Changes to a nanobody designed against Entamoeba proteasome assembly chaperone 3

Target sequence: MASTKPSYSLIKGTEKQYTITTTISSDHLINVSITQYSDTQTMLICLSDCGCFSQWVVCTQTSTELRFGKSNSQNPFPTALSRQLFSLLGGVETLIVAIGIRNPSPEKLKLIASSIQRVLSSALHDISQQLPHLN

Starting nanobody (VHH): QVQLVESGGGLVQPGGSLRLSCAASGFTFSDYMMYWVRQPPGKGLEWVSGISVNSKLKIYADSVEGRFTIIRDNDKKMVYLQMTSLKTEDTAVYYCAKGDGPGEILGFGYEGQGTQVTVSS

In silico complex, binder last:
């Protein structure tokens, strides 16, 4: 079976701040960035296949708030995706998700969630290679 | 003072199984992502597996996917690594590690003396 591992890049900002960028192949190419802000226990995930963002969601343990854009019972994609990602990440205090995805669907939500899990695994491997454990 | 104490290593034949344990103390265990990392003889540190605070995210290095299972028990402050189908390449000192800060996924704190796993005929 051909590799499903996404190509990605990892940028270390300030100490213990990391940004991962990658792409996800769908009907359009989705650009993804994931940034961990350690000092505020915040994660920012940006997802766009159009070069812009049309929704902005803030998740905490007790709330899911659409700060910009639309989501409703007929278009629950922004809030549904964001809540699923918050549950998956399992410990951040605040998740911010910026979304610009054309033709949203439950299948695309599942693809995005699984792709994020895979890229986190790859990034952790690379971070471990940088640890000065031998001394 | 953070303490992570690994146990359960040993000598095993290829194809065998082992279960590693990590007892944690000195921090709020349920707030931190937990990891297993390993150091094969003469090599650098290699990440093996990680588990989120609620166990919903379990991630594995490609080399162990399908053979190893990470488990946490927040009540007992324990992390386990169930290893099956062991290969000689799995020979290493295995270390339990906690995340660098509460809720952080990217970044390790180093801990423990490790437990030796040797897979040999």
């Amino acid at each position: 079976m051909a590799s499903t591992k996404p190509s990605y890049s990892l940028i270390k900002g300030t100490e213990k701040q990391y940004t991962i960028t990658t792409t996800i192949s769908s009907d359009h190419l989705i650009n993804v960035s994931i940034t961990q802000y350690s000092d505020t226990q915040t994660m920012l995930i940006c997802l766009s296949d159009c070069g812009c963002f049309s929704q902005w969601v803030v998740c905490t343990q007790t709330s899911t708030e659409l700060r910009f854009g639309k989501s409703n019972s007929q278009n629950p994609f922004p809030t549904a995706l964001s809540r699923q990602l918050f549950s998956l990440l399992g410990g951040v205090e605040t998740l911010i998700v910026a979304i610009g995805i054309r033709n949203p669907s439950p299948e695309k939500l599942k693809l995005i969630a699984s792709s994020i899990q895979r890229v986190l695994s790859s990034a952790l491997h690379d971070i471990s290679q940088q640890l000065p454990h031998l001394n | 003072q953070v303490q992570l104490v690994e146990s359960g290593g040993g000598l095993v034949q290829p194809g065998g199984s082992l279960r590693l344990s990590c007892a944690a103390s000195g921090f709020t265990f349920s707030d931190y992502m937990m990891y297993w990392v390993r150091q094969p003889p003469g090599k650098g540190l290699e990440w093996v597996s990680g588990i989120s605070v609620n166990s919903k995210l379990k991630i594995y290095a490609d080399s162990v996917e399908g053979r190893f299972t990470i488990i946490r028990d927040n009540d007992k402050k324990m992390v386990y690594l169930q290893m099956t189908s062991l290969k000689t390449e799995d020979t290493a000192v295995y270390y339990c590690a906690k995340g660098d800060g509460p809720g952080e996924i990217l970044g390790f704190g180093y801990e423990g003396q490790g437990t030796q796993v040797t897979v040999s005929s």

The starting binder lies along a target helix, with its Trp47 and Phe108 covering the face that runs from Ser121 to Ser128. Its long third loop also reaches the target's strand residues Tyr18 and Gln36 and the helical Leu89. Numbering is sequential along each chain and follows no antibody scheme. Every structure and every effect on binding here comes from computation, with no experiment behind it.

Mutant 1. D100R+I105E replaces binder Asp100, which has no steady contact, and Ile105, which rests on target Leu89. Against the starting design, predicted binding is far worse, and the pair is dropped. No reliable pose emerges. Burying a charge beside leucine is a plausible cost, though either change could be responsible.

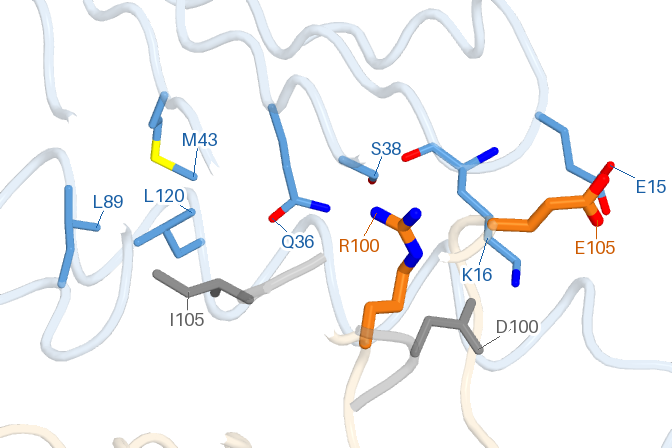
I105E and D100R are overlaid on the earlier pose near target Lys16, Met43 and Leu89, with old side chains gray, new ones orange and target residues blue. Each close-up shows one of several predicted models, with close polar atoms joined by dashes; the description keeps to bonds found in a majority of the models.

Mutant 2. Y110N removes a binder ring that lies against target His133. Predicted affinity improves, making this the best design so far. Asn110 has no steady partner, but binder Asp100 gains a salt bridge to target Lys16, so the benefit may come indirectly from a shift in the loop.

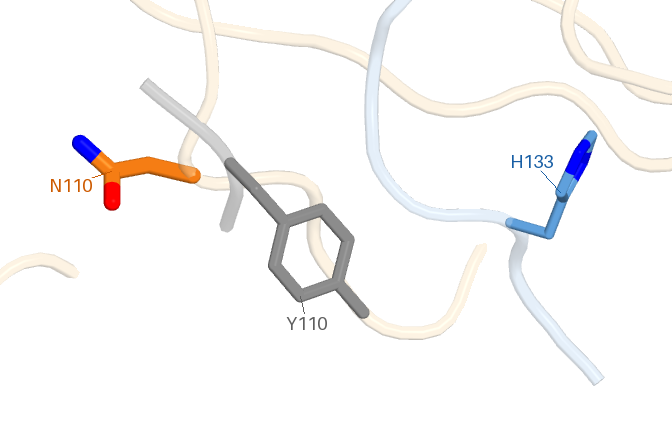
Y110N is shown beside target His133.

Mutant 3. E104V replaces a glutamate that touches target Gln36 and hydrogen-bonds to Ser38. The modelled interaction is greatly weakened, and Glu104 stays. The binder cannot be placed with confidence. The loop may need that polar contact in this particular sequence.

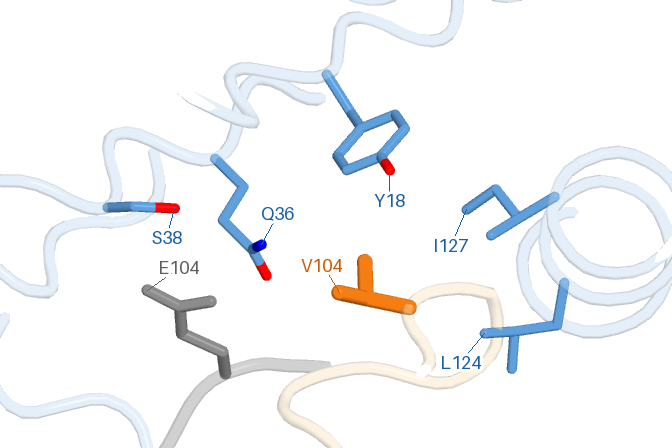
E104V is overlaid on the earlier pose near target Gln36 and Ser38.

Mutant 4. N54R+L57A+E104N+F108Q alters Glu104 again, along with Asn54 by target Gly90, Leu57 on target Leu88 and Gln117, and Phe108 on target Leu124, Ile127, Ser128 and Leu131. With these changes, the binder is expected to hold far more loosely, and none is kept. No dependable pose results. Losing two hydrophobic contacts probably contributes.

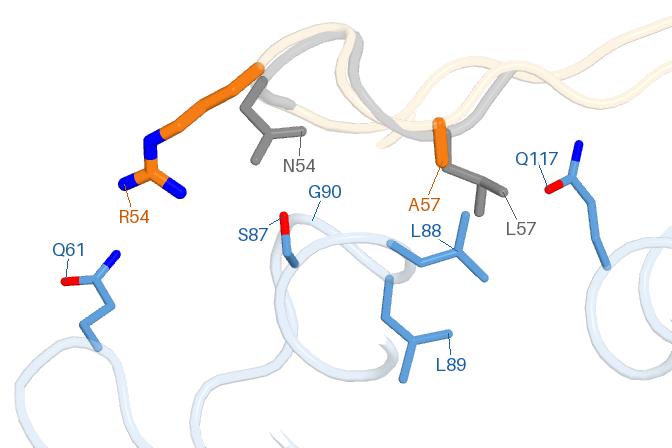
L57A and N54R are overlaid on the earlier pose near target Leu88, Gly90 and Gln117.

Mutant 5. G103Q+L106I changes Gly103, which grazes target Gly91 and Val92, and Leu106, which sits among target Tyr18, Ile20, Leu120, Leu124 and Ile127 and makes a backbone hydrogen bond to Gln36. Against the best design so far, computed binding is far worse, and the pair is discarded. Its placement is uncertain. The loop may need glycine's flexibility, or the pocket leucine's shape.

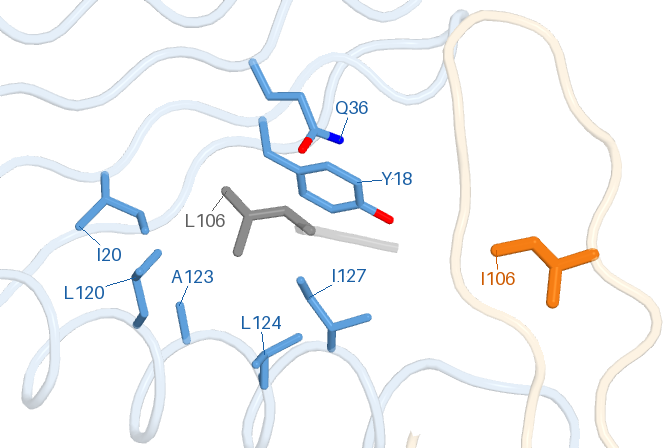
L106I is overlaid on the earlier pose among target Tyr18, Leu120 and Leu124.

Mutant 6. S52N+G107S alters Ser52, which touches target Gly90, and Gly107, which skims target Tyr18, Leu124 and Ile127. Predicted affinity is severely compromised, and neither change carries forward. There is no trustworthy pose to inspect, but a side chain between binder Leu106 and Phe108 could crowd the loop.

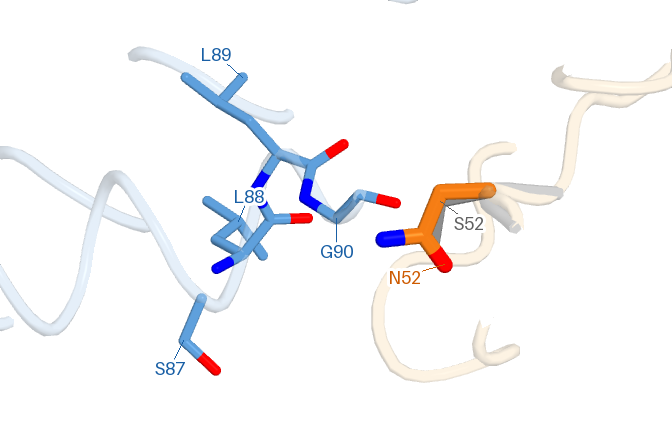
S52N is overlaid on the earlier pose near target Leu88, Leu89 and Gly90.

Mutant 7. S52N+S55G+E104S+I105L revisits binder Ser52 and Glu104, and alters the contact-free Ser55 and also Ile105, now against target Met43 and Leu89. In this mutant the modelled interaction is weakened, and the set is dropped. Asn52 hydrogen-bonds to the target backbone at Leu88 and Leu89, Ser104 bonds to target Gln36 instead of Ser38, and Leu105 keeps isoleucine's partners. Binder Asp100 trades its salt bridge for a backbone hydrogen bond. The loop may be less well seated, but no single cause is isolated.

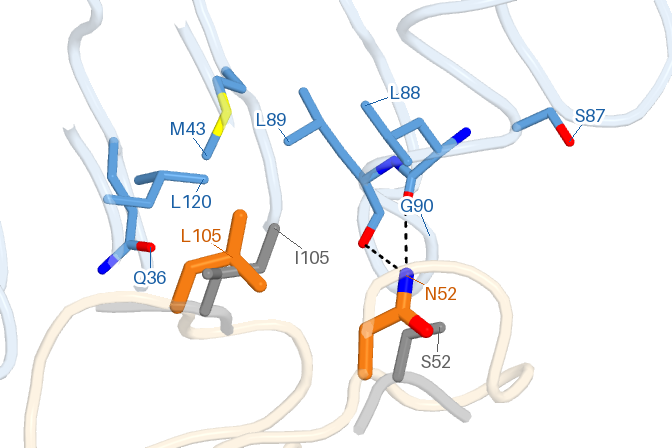
I105L and S52N are shown with target Gln36, Met43, Leu88 and Leu89.

Mutant 8. I105F enlarges the residue that meets target Met43 and Leu89 and makes a backbone hydrogen bond to Gln36. With phenylalanine there, the binder is predicted to bind far more loosely, so Ile105 stays. No convincing pose forms, probably because the ring is too bulky for this hydrophobic spot.

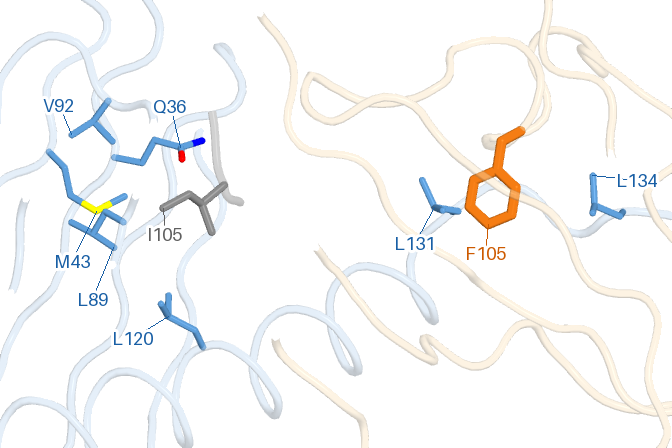
I105F is overlaid on the earlier pose near target Met43, Leu89 and Val92.

Mutant 9. Y35K replaces a tyrosine resting on target Leu124. Predicted binding is about equal to that of the best design so far, which keeps Tyr35. Lys35 only brushes Leu124, while binder Ile59 and Pro102 pick up target Ser121 and Gln41, respectively, perhaps offsetting the loss.

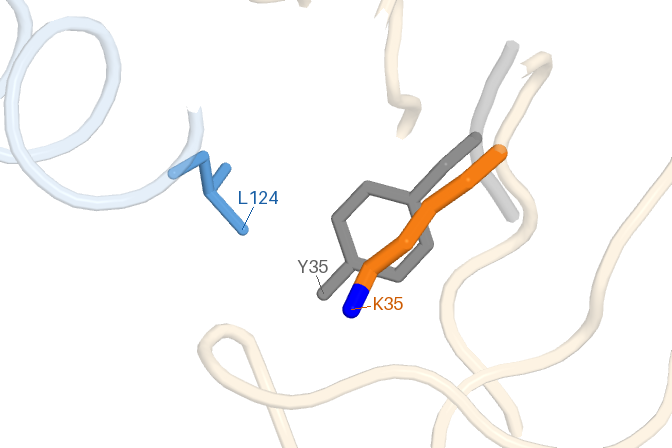
Y35K is shown beside target Leu124.

Mutant 10. K56F+L57W puts aromatics in place of Lys56, lightly touching target Ser87 and Leu88, and Leu57, lying on target Leu88 and Gln117. Computed affinity is reduced, and the pair is set aside. The binder docks differently, with Phe56 on target Pro106 and Trp57 among target Pro76, Phe77, Leu109 and their neighbours. The large rings may fit the original site poorly.

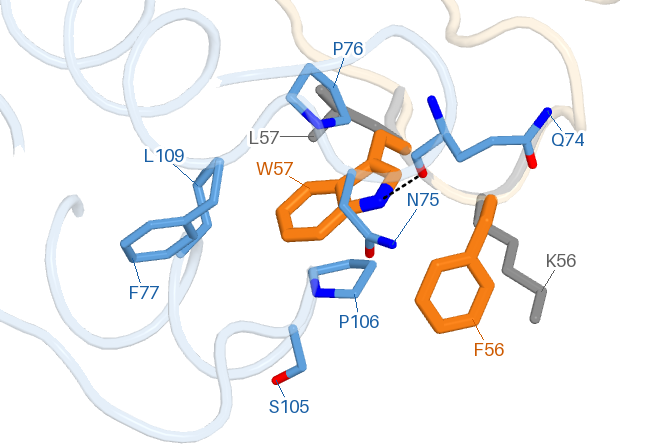
L57W and K56F are shown near target Phe77, Pro106 and Leu109, with the old binder overlaid on the mutant's pose.

Mutant 11. K56Y+G103V+L106T+F108V enlarges the binder's lightly engaged Lys56 and Gly103 and shrinks Leu106 and Phe108, which both cover target Leu124 and Ile127. The modelled interaction is greatly weakened, and nothing is kept. The pose is unresolved. Smaller side chains probably leave the hydrophobic face underfilled.

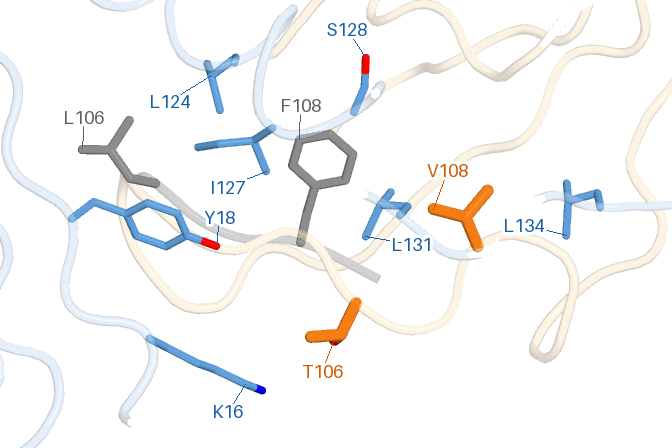
L106T and F108V are overlaid on the earlier pose near target Tyr18, Leu124 and Ile127.

Mutant 12. V53Y+F108V changes Val53, at the edge of target Gly90 and Gly91, and again takes the Phe108 ring off the target helix. The resulting binder is expected to bind far more loosely and is discarded. It has no reliable placement. Every mutant lacking Phe108 fares badly, which implicates the ring without isolating it.

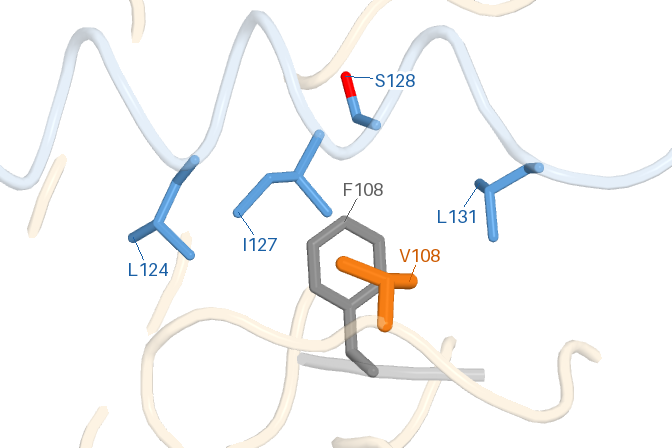
F108V is shown with target Leu124, Ile127, Ser128 and Leu131.

Mutant 13. D100W removes the aspartate that pairs with target Lys16. Against the best design so far, predicted binding is far worse, and Asp100 stays. No clear pose emerges. The lost salt bridge may matter, but tryptophan's bulk could equally disturb the loop.

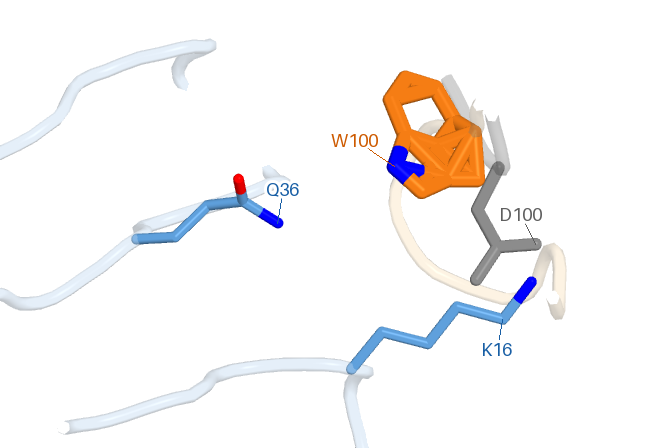
D100W is overlaid on the earlier pose near target Lys16 and Gln36.

Mutant 14. K58R+D100K+E104V+N110Y alters Lys58, which has a backbone hydrogen bond to target Gln117, removes the acids facing target Lys16 and Ser38, and returns the contact-free Asn110 to tyrosine. Predicted affinity improves, and this becomes the best design so far. Arg58 just reaches target Gln117, Lys100 has no steady partner, Val104 leans on target Ser38, and Tyr110 meets target Leu134. E104V alone is very damaging and N110Y undoes an earlier gain, so the changes appear to depend on one another. The contacts do not explain how.

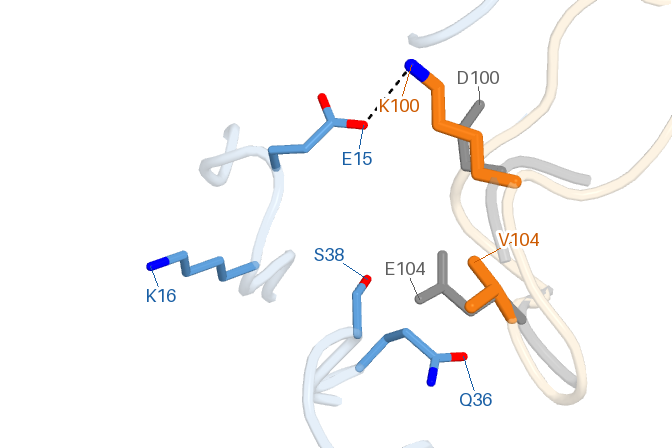
E104V and D100K are shown with target Glu15, Lys16, Gln36 and Ser38.

Mutant 15. S52N alone replaces a serine now in faint contact with target Leu88 and Leu89. The modelled interaction is essentially preserved, and the change is not kept. Asn52 hydrogen-bonds to the target backbone at Leu88 and Gly90, perhaps only repaying the cost of displacing water.

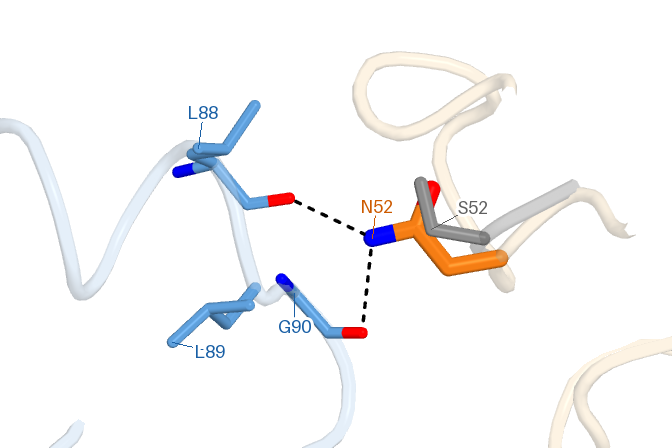
S52N is shown beside target Leu88, Leu89 and Gly90.

Mutant 16. V104H replaces the valine on target Ser38. With histidine there, the binder is predicted to bind more loosely, so Val104 stays. His104 touches target Gln36 and bonds to the Ser38 backbone, and binder Leu57 and Ile105 also gain contacts. However, binder Leu106 loses its packing against target Gln36 and Leu124, which may outweigh those gains.

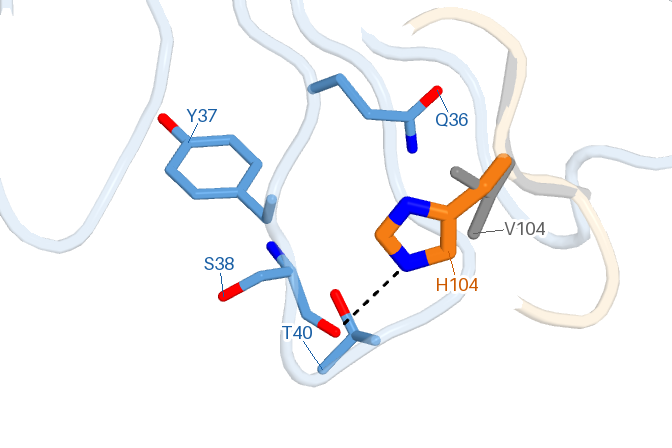
V104H is shown with target Gln36, Tyr37 and Ser38.

Mutant 17. S52N+G109E changes Ser52, still grazing target Leu88 and Leu89, and Gly109, which has no steady contact. Against the best design so far, predicted binding is better, and both changes are kept. Asn52 repeats its backbone bonds, while Glu109 finds no lasting partner. Binder Lys43, Val53 and Ile105 gain contacts with target His133, Gly91 and Leu120, respectively. Since S52N alone is neutral, G109E probably supplies the gain, by itself or with Asn52, perhaps by adjusting the loop.

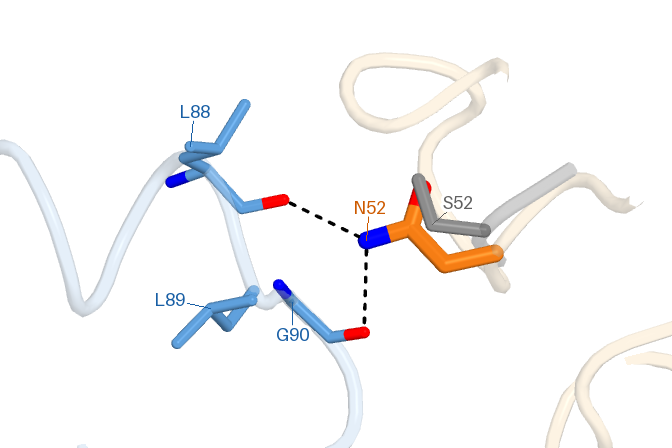
S52N is shown against target Leu88, Leu89 and Gly90.

Mutant 17 is the overall best. It differs from the start by S52N+K58R+D100K+E104V+G109E and is predicted to bind far better, with a confidently modelled interface.

Final sequence: QVQLVESGGGLVQPGGSLRLSCAASGFTFSDYMMYWVRQPPGKGLEWVSGINVNSKLRIYADSVEGRFTIIRDNDKKMVYLQMTSLKTEDTAVYYCAKGKGPGVILGFEYEGQGTQVTVSS

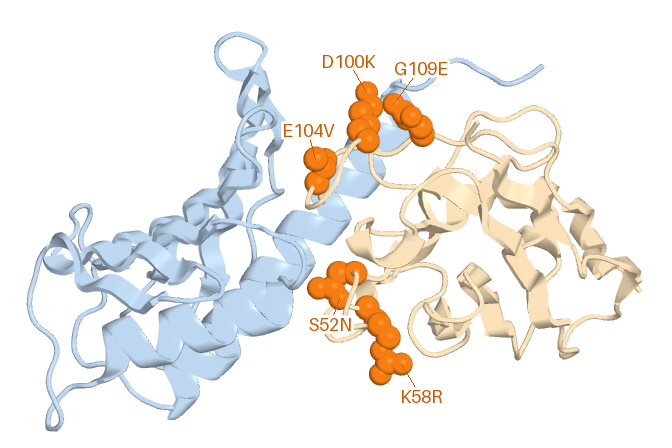
The whole final complex is shown with the target pale blue, the binder pale orange and the side chains that differ from the start as orange spheres.

The predictions favor a binder that covers this target's hydrophobic surface with closely fitting side chains. Binder Ile105 meets target Met43, Leu89, Val92 and Leu120; Leu106 sits between target Tyr18 and the helix; and Phe108 covers target Leu124, Ile127 and Leu131. Of these three, only Ile105 is tested alone. Binder Trp47 and Leu45, never varied, extend the contact along the helix and the following loop, while Leu57 covers target Leu88 and Gln117.

At the rim, the models accept asparagine at binder position 52 against exposed target backbone, and tyrosine or lysine at 35. They favor Lys100 and Val104 as part of a set with Arg58 and Tyr110, and Glu109 alongside Asn52. They disfavor Phe105, Trp100 and His104, as well as combinations that replace Leu106 or Phe108, add side chains at Gly103 or Gly107, put a charge at 105, or put aromatics at 56 and 57. Extra hydrogen bonds seem to offer little predicted benefit unless the hydrophobic packing stays intact.